Q: A tryptophan sits among tyrosines and arginines on one helix of this site. The target is a polymerase beta nucleotidyltransferase domain-containing protein from Thermococcus, and the binder is a nanobody.

Target sequence: MESREVVRRIKNVIMKEFSKREVNVEEVLLFGSRARGDFREGSDWDVLVVISEDIDRKKYRELWYSVYRHVDVPLDLMIVSKEAFEKYVSSPGFIYYYAAREGVKI

Starting nanobody: EVQLVESGGGLVQPGGSLTLSCAASGFTFSDYDMAWYRQAPGKKRELVAGIDDEGDTLYMDSVKGRFTISRDNAKNSVYLQMNSLRAEDTAVYYCATMVFEKTGALWRETVLWGQGTLVTVSS

Backbone model:
């Protein structure tokens, strides 16, 4: 499966499963080796989902399982609120900084 | 240091049963989600069943009704009871600890793996 096709599938699954559970998605960012193009076979797909309002652990777990069971690639699914993303995106040493600079909006 | 040691794998006939065990150490076991994954020859490692720190369970559709995950926090152990086994259940089964936590503002899971135990279902 080509990388562009995998990216489209990851986004579609995220948008569908989050919507079903009433979690509003602001942005989906692919970052890491898959975004840079220096990945190896079996490398993780590092994805940051920016959501409008924060969630609790139970909701995160539910979302994680629902996305994971519909995606057949090794996915590292991270979620952050819009408020937190905007607050930390300029701080080197945090994942948000690298996701914002090296990430690909999908 | 986190250690997960699986046992109970072996050769079993179709329709048979097997119980896998996983002994955990190096962390506060009762605080963590636990899971069983499996990897068949030539396939990717896939989630089979999970059990959270409150005992709520989740199963992959192909094993639902046949497999039961359970945990014993006093023994720091997680189990997978496998019934009505089929040839397609042949795989190396891995115990895993799963953490669904917010660090700072970021939600992320961390998965740590055991060494695996082989289950072969063959007539």
């Amino acid at each position: 499966m080509e990388s562009r096709e995998v990216v489209r599938r990851i986004k579609n699954v995220i948008m569908k499963e989050f919507s079903k559970r009433e979690v509003n998605v602001e942005e989906v960012l692919l970052f890491g080796s898959r975004a840079r193009g220096d990945f190896r076979e079996g490398s993780d797909w590092d994805v940051l989902v920016v959501i409008s309002e924060d969630i609790d652990r139970k909701k995160y777990r539910e979302l994680w399982y629902s996305v994971y069971r519909h995606v057949d690639v090794p996915l590292d699914l991270m979620i952050v609120s819009k408020e937190a993303f905007e607050k930390y995106v300029s701080s080197p040493g945090f994942i948000y900084y690298y996701a914002a600079r090296e990430g690909v909006k999908i | 240091e986190v250690q997960l040691v699986e046992s109970g794998g072996g050769l079993v006939q179709p329709g048979g049963s097997l119980t896998l065990s996983c002994a955990a150490s190096g962390f506060t076991f009762s605080d963590y989600d636990m899971a069983w994954y499996r990897q068949a020859p030539g396939k990717k490692r896939e989630l089979v069943a999970g059990i959270d720190d409150e005992g709520d369970t989740l199963y992959m559709d192909s094993v639902k009704g046949r497999f039961t995950i359970s945990r014993d926090n006093a023994k720091n152990s997680v189990y997978l009871q496998m019934n009505s086994l089929r040839a397609e259940d042949t795989a190396v089964y891995y115990c895993a600890t799963m953490v669904f936590e917010k660090t700072g503002a970021l939600w992320r899971e961390t998965v740590l793996w055991g060494q695996g135990t082989l289950v072969t279902v063959s007539s």

How do the two meet?

A: That tryptophan, target W64, lies against the nanobody's CDR3 loop, while CDR2 faces target R57, K58, R61 and Y65. All structures and changes in binding here are predictions, not measurements. Numbering is sequential along each chain rather than by an antibody scheme. Each step mutates the parent sequence, the best nanobody so far.

Q: What does D33W/D52W/E109I do?

A: Binder D33 grazes target R57 and R61, D52 forms a salt bridge with target R61, and E109 hydrogen-bonds to target Y60 and W64, close to the like-charged D76. The variant ranks about level, so the parent sequence stays. W33 skims target W64 and Y65, W52 rests on target R61 and Y65, and I109 meets target Y60 and W64. Added packing may offset the lost polar bonds.

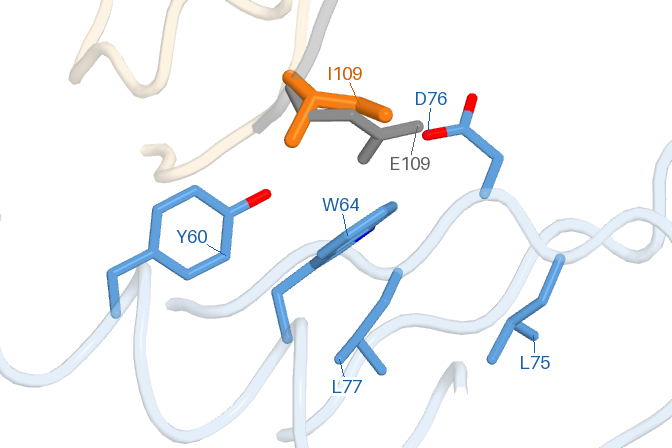
E109I beside target Y60, W64 and D76, with the old side chain gray, the new one orange and target residues blue. Each close-up shows one of several predicted models, with close polar atoms joined by dashes; the text goes by what most predictions agree on, which may be fewer bonds.

Q: And A105Y/W107I, in CDR3?

A: Binder A105 only brushes the target near A84 and Y88. W107 lies against target I55, D56, R57, Y60 and I79, hydrogen-bonds to target D54 and pairs backbones with I79. The mutations are predicted to impair binding severely. No reliable pose emerges, and although losing the large indole is a plausible cause, the two effects cannot be separated.

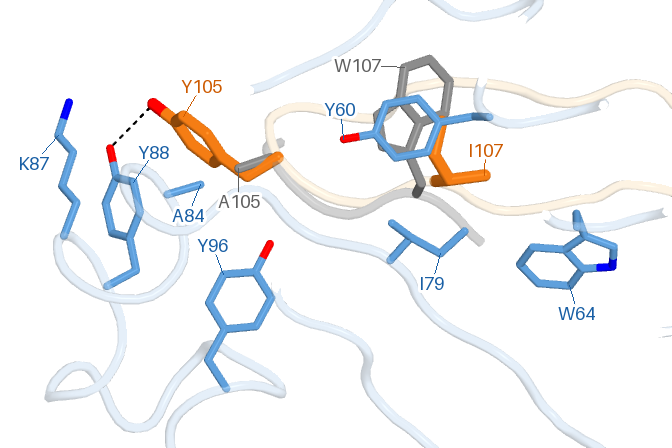
W107I and A105Y with target Y60, I79, A84 and Y88.

Q: How does V99E/F100M fare?

A: Binder V99 has no lasting contact, whereas F100 nestles among target Y60, R61, W64 and Y65. This pair ranks lower. M100 keeps those neighbors and adds a backbone hydrogen bond to target R57, which also gains a salt bridge from binder E101. The contacts do not explain the decline.

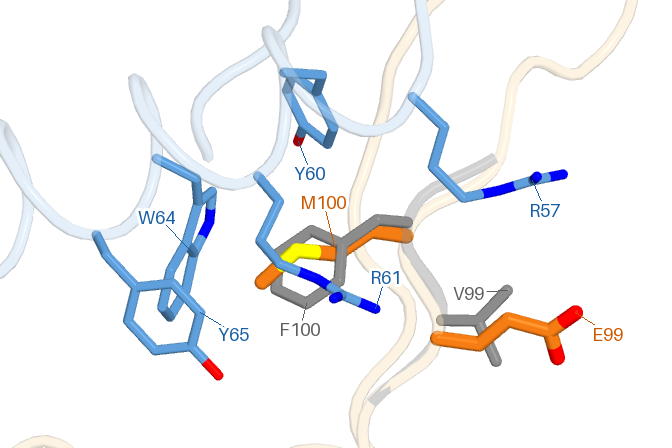
F100M and V99E with target R57, Y60, R61, W64 and Y65.

Q: What about D53G/F100R/K102V?

A: Besides the F100 ring, this replaces two salt-bridging residues: binder D53, paired with target R57, and binder K102, paired with target D54. The variant is far inferior by the score and cannot be placed with confidence. Lost charge pairs, lost packing or both could be responsible.

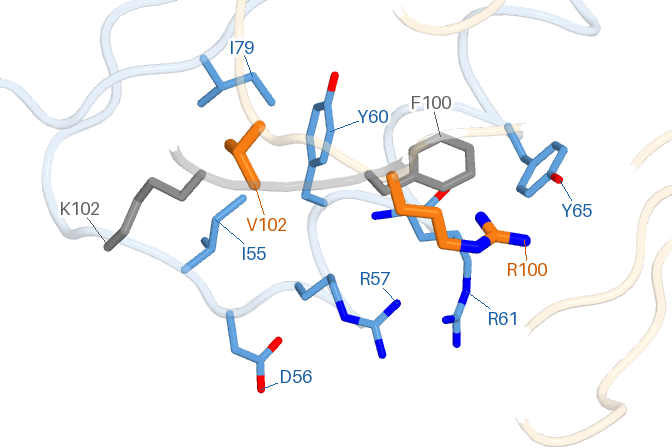
F100R and K102V, laid onto the parent's pose, near target D56, R57, Y60 and R61.

Q: Suppose the only mutation is W107Y?

A: Tyrosine replaces the indole that reaches target D54, Y60 and I79. The modelled interface deteriorates sharply, leaving no dependable pose. An aromatic ring alone appears insufficient; tryptophan's size and the position of its hydrogen-bond donor probably matter.

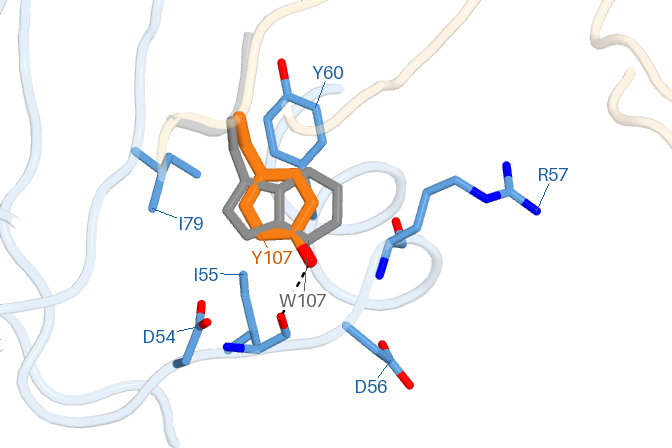
W107Y among target D54, I55, R57, Y60 and I79.

Q: And F100R by itself?

A: Binder F100 contacts three target aromatics and R61. With arginine there, the design ranks far lower and its placement is uncertain. A positive charge likely suits neither the rings nor the neighboring target arginine.

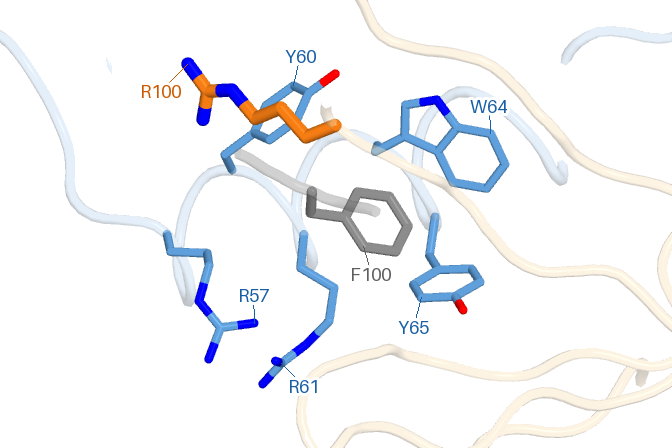
F100R, laid onto the parent's pose, with target Y60, R61, W64 and Y65.

Q: What happens with D53T/F100K?

A: The old residues supply a salt bridge to target R57 and packing around target W64. The change is predicted to impair binding, and no trustworthy contacts can be read. That fits a dislike of charge at binder position 100, though D53T may contribute.

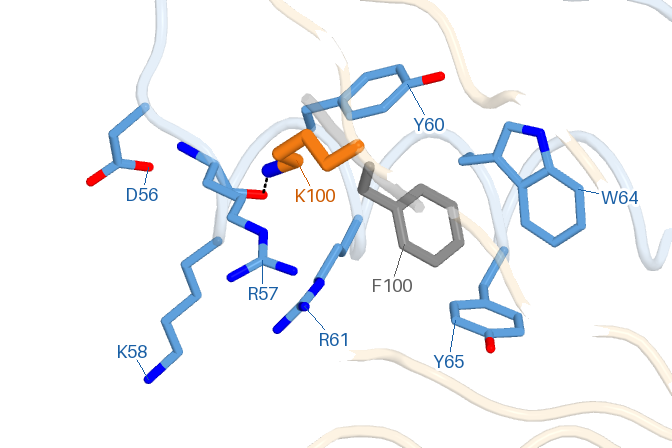
F100K near target R57, Y60, R61 and W64.

Q: How about F100M/A105I/W107E?

A: Binder F100 and W107 both lean on target Y60, while A105 makes only glancing contact. This step ranks far lower, with no settled pose. Glutamate at 107 would remove broad packing and bring an acid near target D54 and D56, a likely cost that this combination does not isolate.

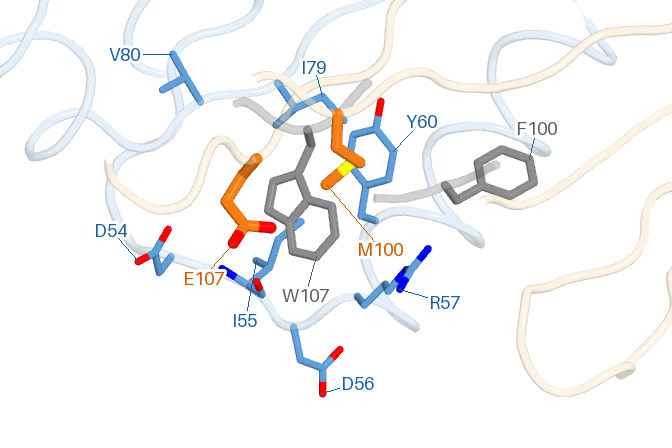
W107E and F100M with target D54, D56, Y60 and I79.

Q: What comes of L58R/G104Y?

A: Binder L58, in CDR2, touches target Y65, and G104, in CDR3, has no steady partner. The modelled interface improves, and this becomes the parent sequence. Binder R58 retains the Y65 contact despite approaching the positive target R61. Y104 packs against target F94 and makes a backbone hydrogen bond to target Y96. Elsewhere, binder K44 gains packing with target D72, and L106 loses it with target I95. Extending the interface to F94 may help, but either mutation could be responsible.

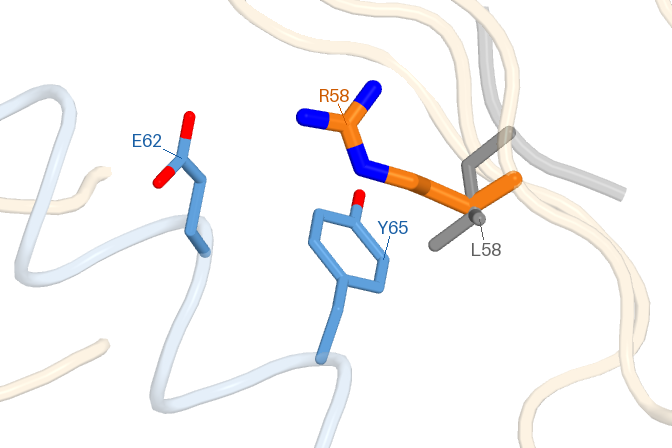
L58R beside target E62 and Y65.

Q: From that parent, what does R58L/W107Y do?

A: It restores leucine beside target Y65 and replaces the tryptophan, which now also hydrogen-bonds to the backbone of target I55. The result is far inferior by the score and has no convincing pose. W107Y was already costly alone, and binder Y104 apparently cannot compensate.

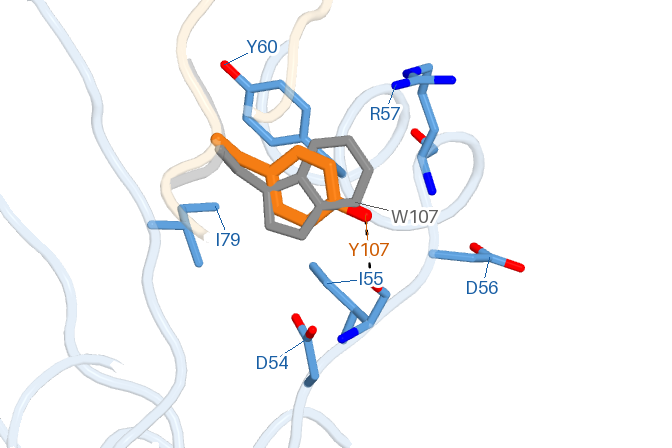
W107Y with target D54, I55, Y60 and I79.

Q: And D56R, in CDR2?

A: Binder D56 makes no sustained contact with the target. The mutation is predicted to impair binding. The new arginine sits near target K58 and R61, suggesting repulsion, even though binder R58 is no longer close to R61. A position without contacts can still feel nearby charge.

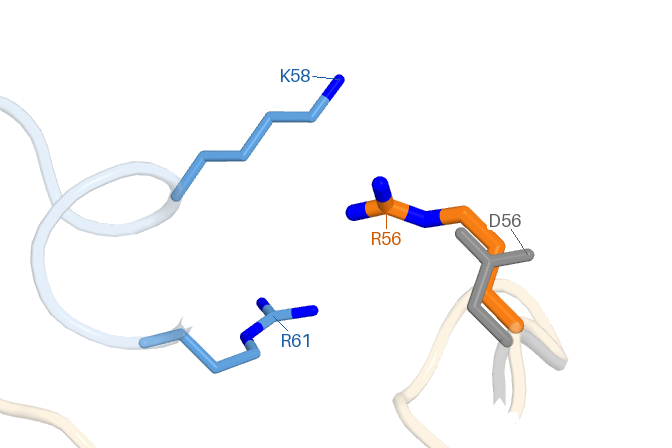
D56R near target K58 and R61.

Q: What does G50P change?

A: Binder G50, also in CDR2, just grazes target Y65. The ranking is essentially unchanged, and proline is not kept. Both P50 and binder M98 now pack against that tyrosine, so additional contacts need not bring a predicted gain.

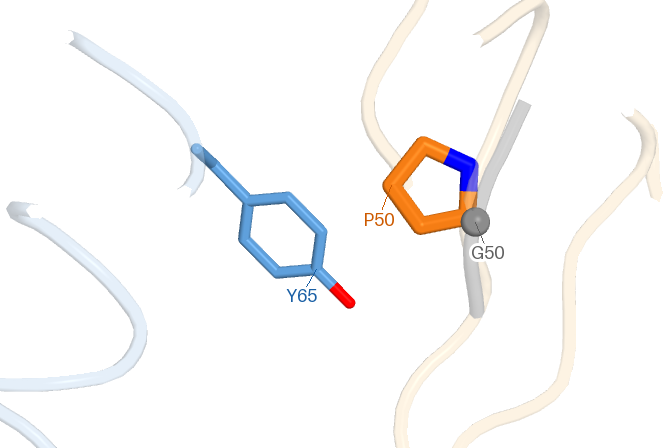
G50P beside target Y65.

Q: How does D52Q compare?

A: Binder D52 lies against target R61 and forms a salt bridge with it. Glutamine is about equal by the score, so the parent sequence stands. Q52 keeps the packing and hydrogen-bonds to R61, while binder E54 picks up a salt bridge to that arginine. The charge at 52 seems replaceable.

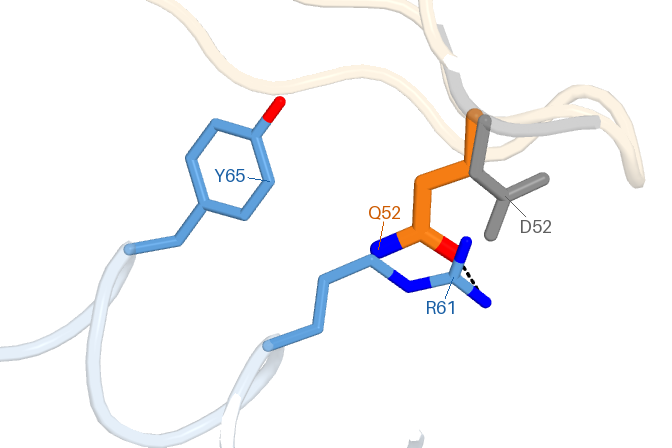
D52Q with target R61 and Y65.

Q: What about F100Y/Y104V/A105F?

A: Binder F100 sits by target W64 and Y65, Y104 by target F94, and A105 lightly against target A84 and Y88. The modelled interface deteriorates greatly. Y100 gains a backbone hydrogen bond to target R57 but loses Y65. V104 contacts target Y88 and F94, and F105 presses on target A84 and Y88. Bulk at 105 might strain the loop, but the contacts offer no clear explanation.

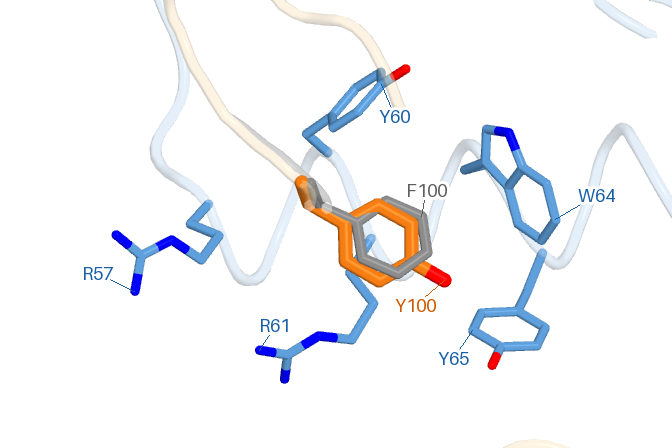
F100Y among target R57, Y60, R61, W64 and Y65.

Q: And W107K alone?

A: The tryptophan spans the target from D54 through R57 to Y60 and I79. Lysine ranks far lower and yields no reliable pose. Although acidic target residues are nearby, a flexible charged chain presumably cannot stand in for a broad, flat ring.

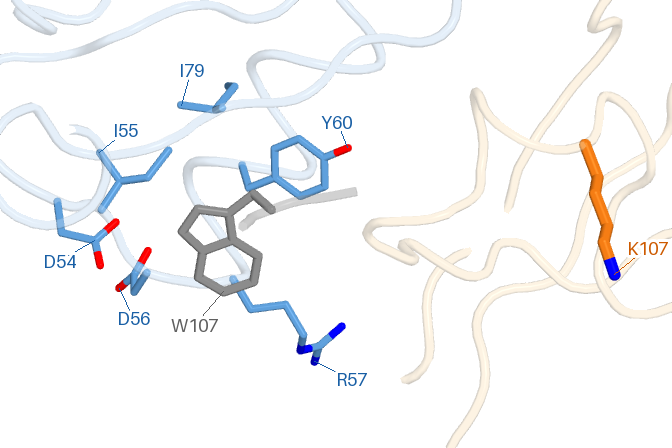
W107K, laid onto the parent's pose, with target D54, D56, Y60 and I79.

Q: What follows from F100E/W107L/R108I?

A: Along with the two aromatics beside target Y60, this replaces binder R108, which pairs with target D76 and lies against M78. It is predicted to impair binding heavily, and the complex is too uncertain to describe. Removing three well-connected side chains likely costs too much, though their shares are unknown.

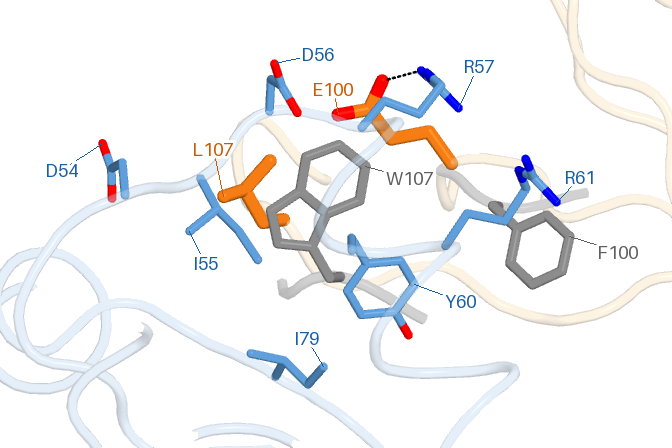
W107L and F100E near target D54, R57, Y60, R61 and I79.

Q: How does M98L/F100M/A105G turn out?

A: Binder M98 touches target W64, F100 touches target Y60, R61, W64 and Y65, and A105 skims the surface around target V80. The variant is superior by the score and becomes the parent sequence. L98 holds on to W64, M100 loses Y65 but gains a backbone hydrogen bond to target R57, and G105 remains in light contact. Glycine may let the loop settle, but no mutation is isolated. Since F100M ranked lower alongside V99E, the accompanying changes seem to matter.

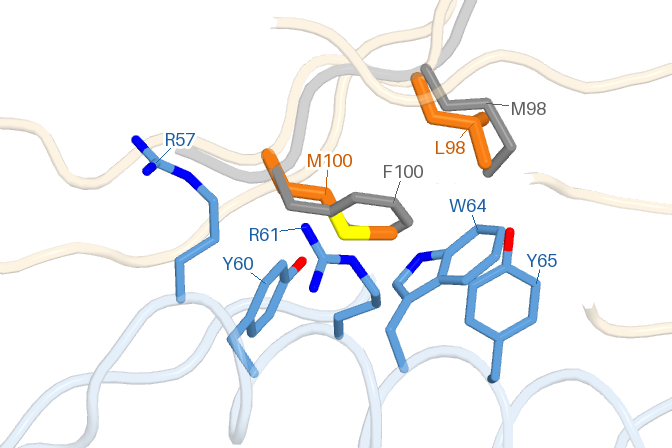
F100M and M98L with target R57, Y60, R61 and W64.

Q: And D52F?

A: Binder D52 still packs and pairs charges with target R61. Phenylalanine is predicted to improve binding and is kept. Its ring lies against target R61 and Y65, binder E54 forms a salt bridge to R61, and binder R58 loses its contact with that arginine. Probably the ring adds packing while a neighbor satisfies the charge. Tryptophan made similar contacts without a gain, but in another parent and with two other mutations.

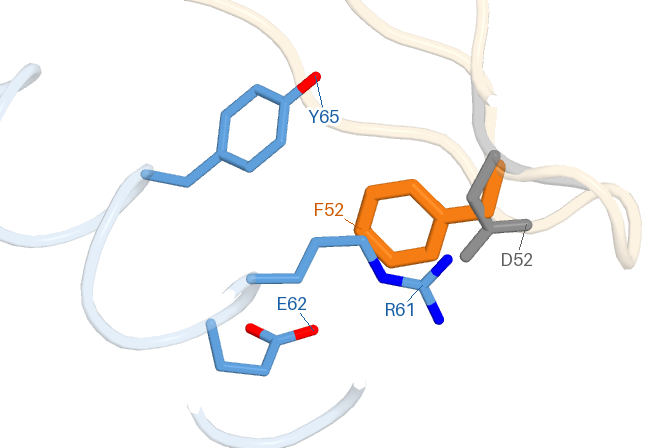
D52F beside target R61, E62 and Y65.

Q: Which design ranks highest overall?

A: The one carrying D52F/L58R/M98L/F100M/G104Y/A105G. It ranks far above the start, and its interface is predicted with confidence.

Final nanobody: EVQLVESGGGLVQPGGSLTLSCAASGFTFSDYDMAWYRQAPGKKRELVAGIFDEGDTRYMDSVKGRFTISRDNAKNSVYLQMNSLRAEDTAVYYCATLVMEKTYGLWRETVLWGQGTLVTVSS

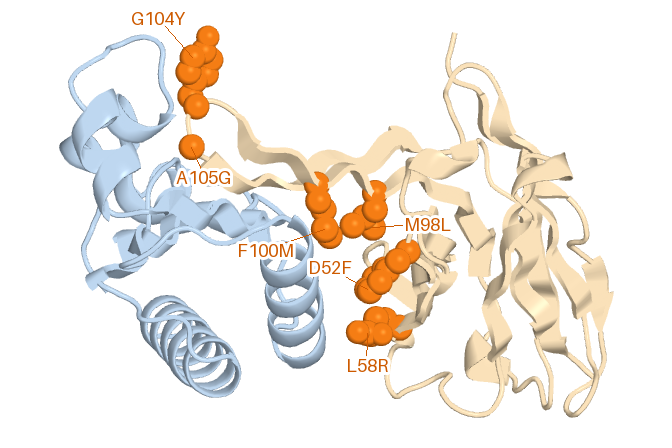
The whole final complex, with the target pale blue, the binder pale orange and side chains that differ from the start as orange spheres.

Q: What does this target want from a binder?

A: The predictions favor tryptophan at binder position 107, packed against target Y60 and I79 and hydrogen-bonded to D54. They favor uncharged, hydrophobic side chains at 98 and 100 beside target W64. The best design's CDR3 also has tyrosine at 104 against target Y88 and F94, glycine at 105, leucine at 106 against target M78, I95 and Y96, and positive residues at 102 and 108 for target D54 and D76.

In CDR2, they favor phenylalanine at 52 against target R61 and Y65. Binder D53 and E54, with D33 from CDR1, meet the basic patch of target R57 and R61, while binder R58 pairs with target E62. The changes to avoid, by these predictions, are replacing W107 even with tyrosine, placing a charge at 100, and putting arginine at 56 beside the target's own positive residues.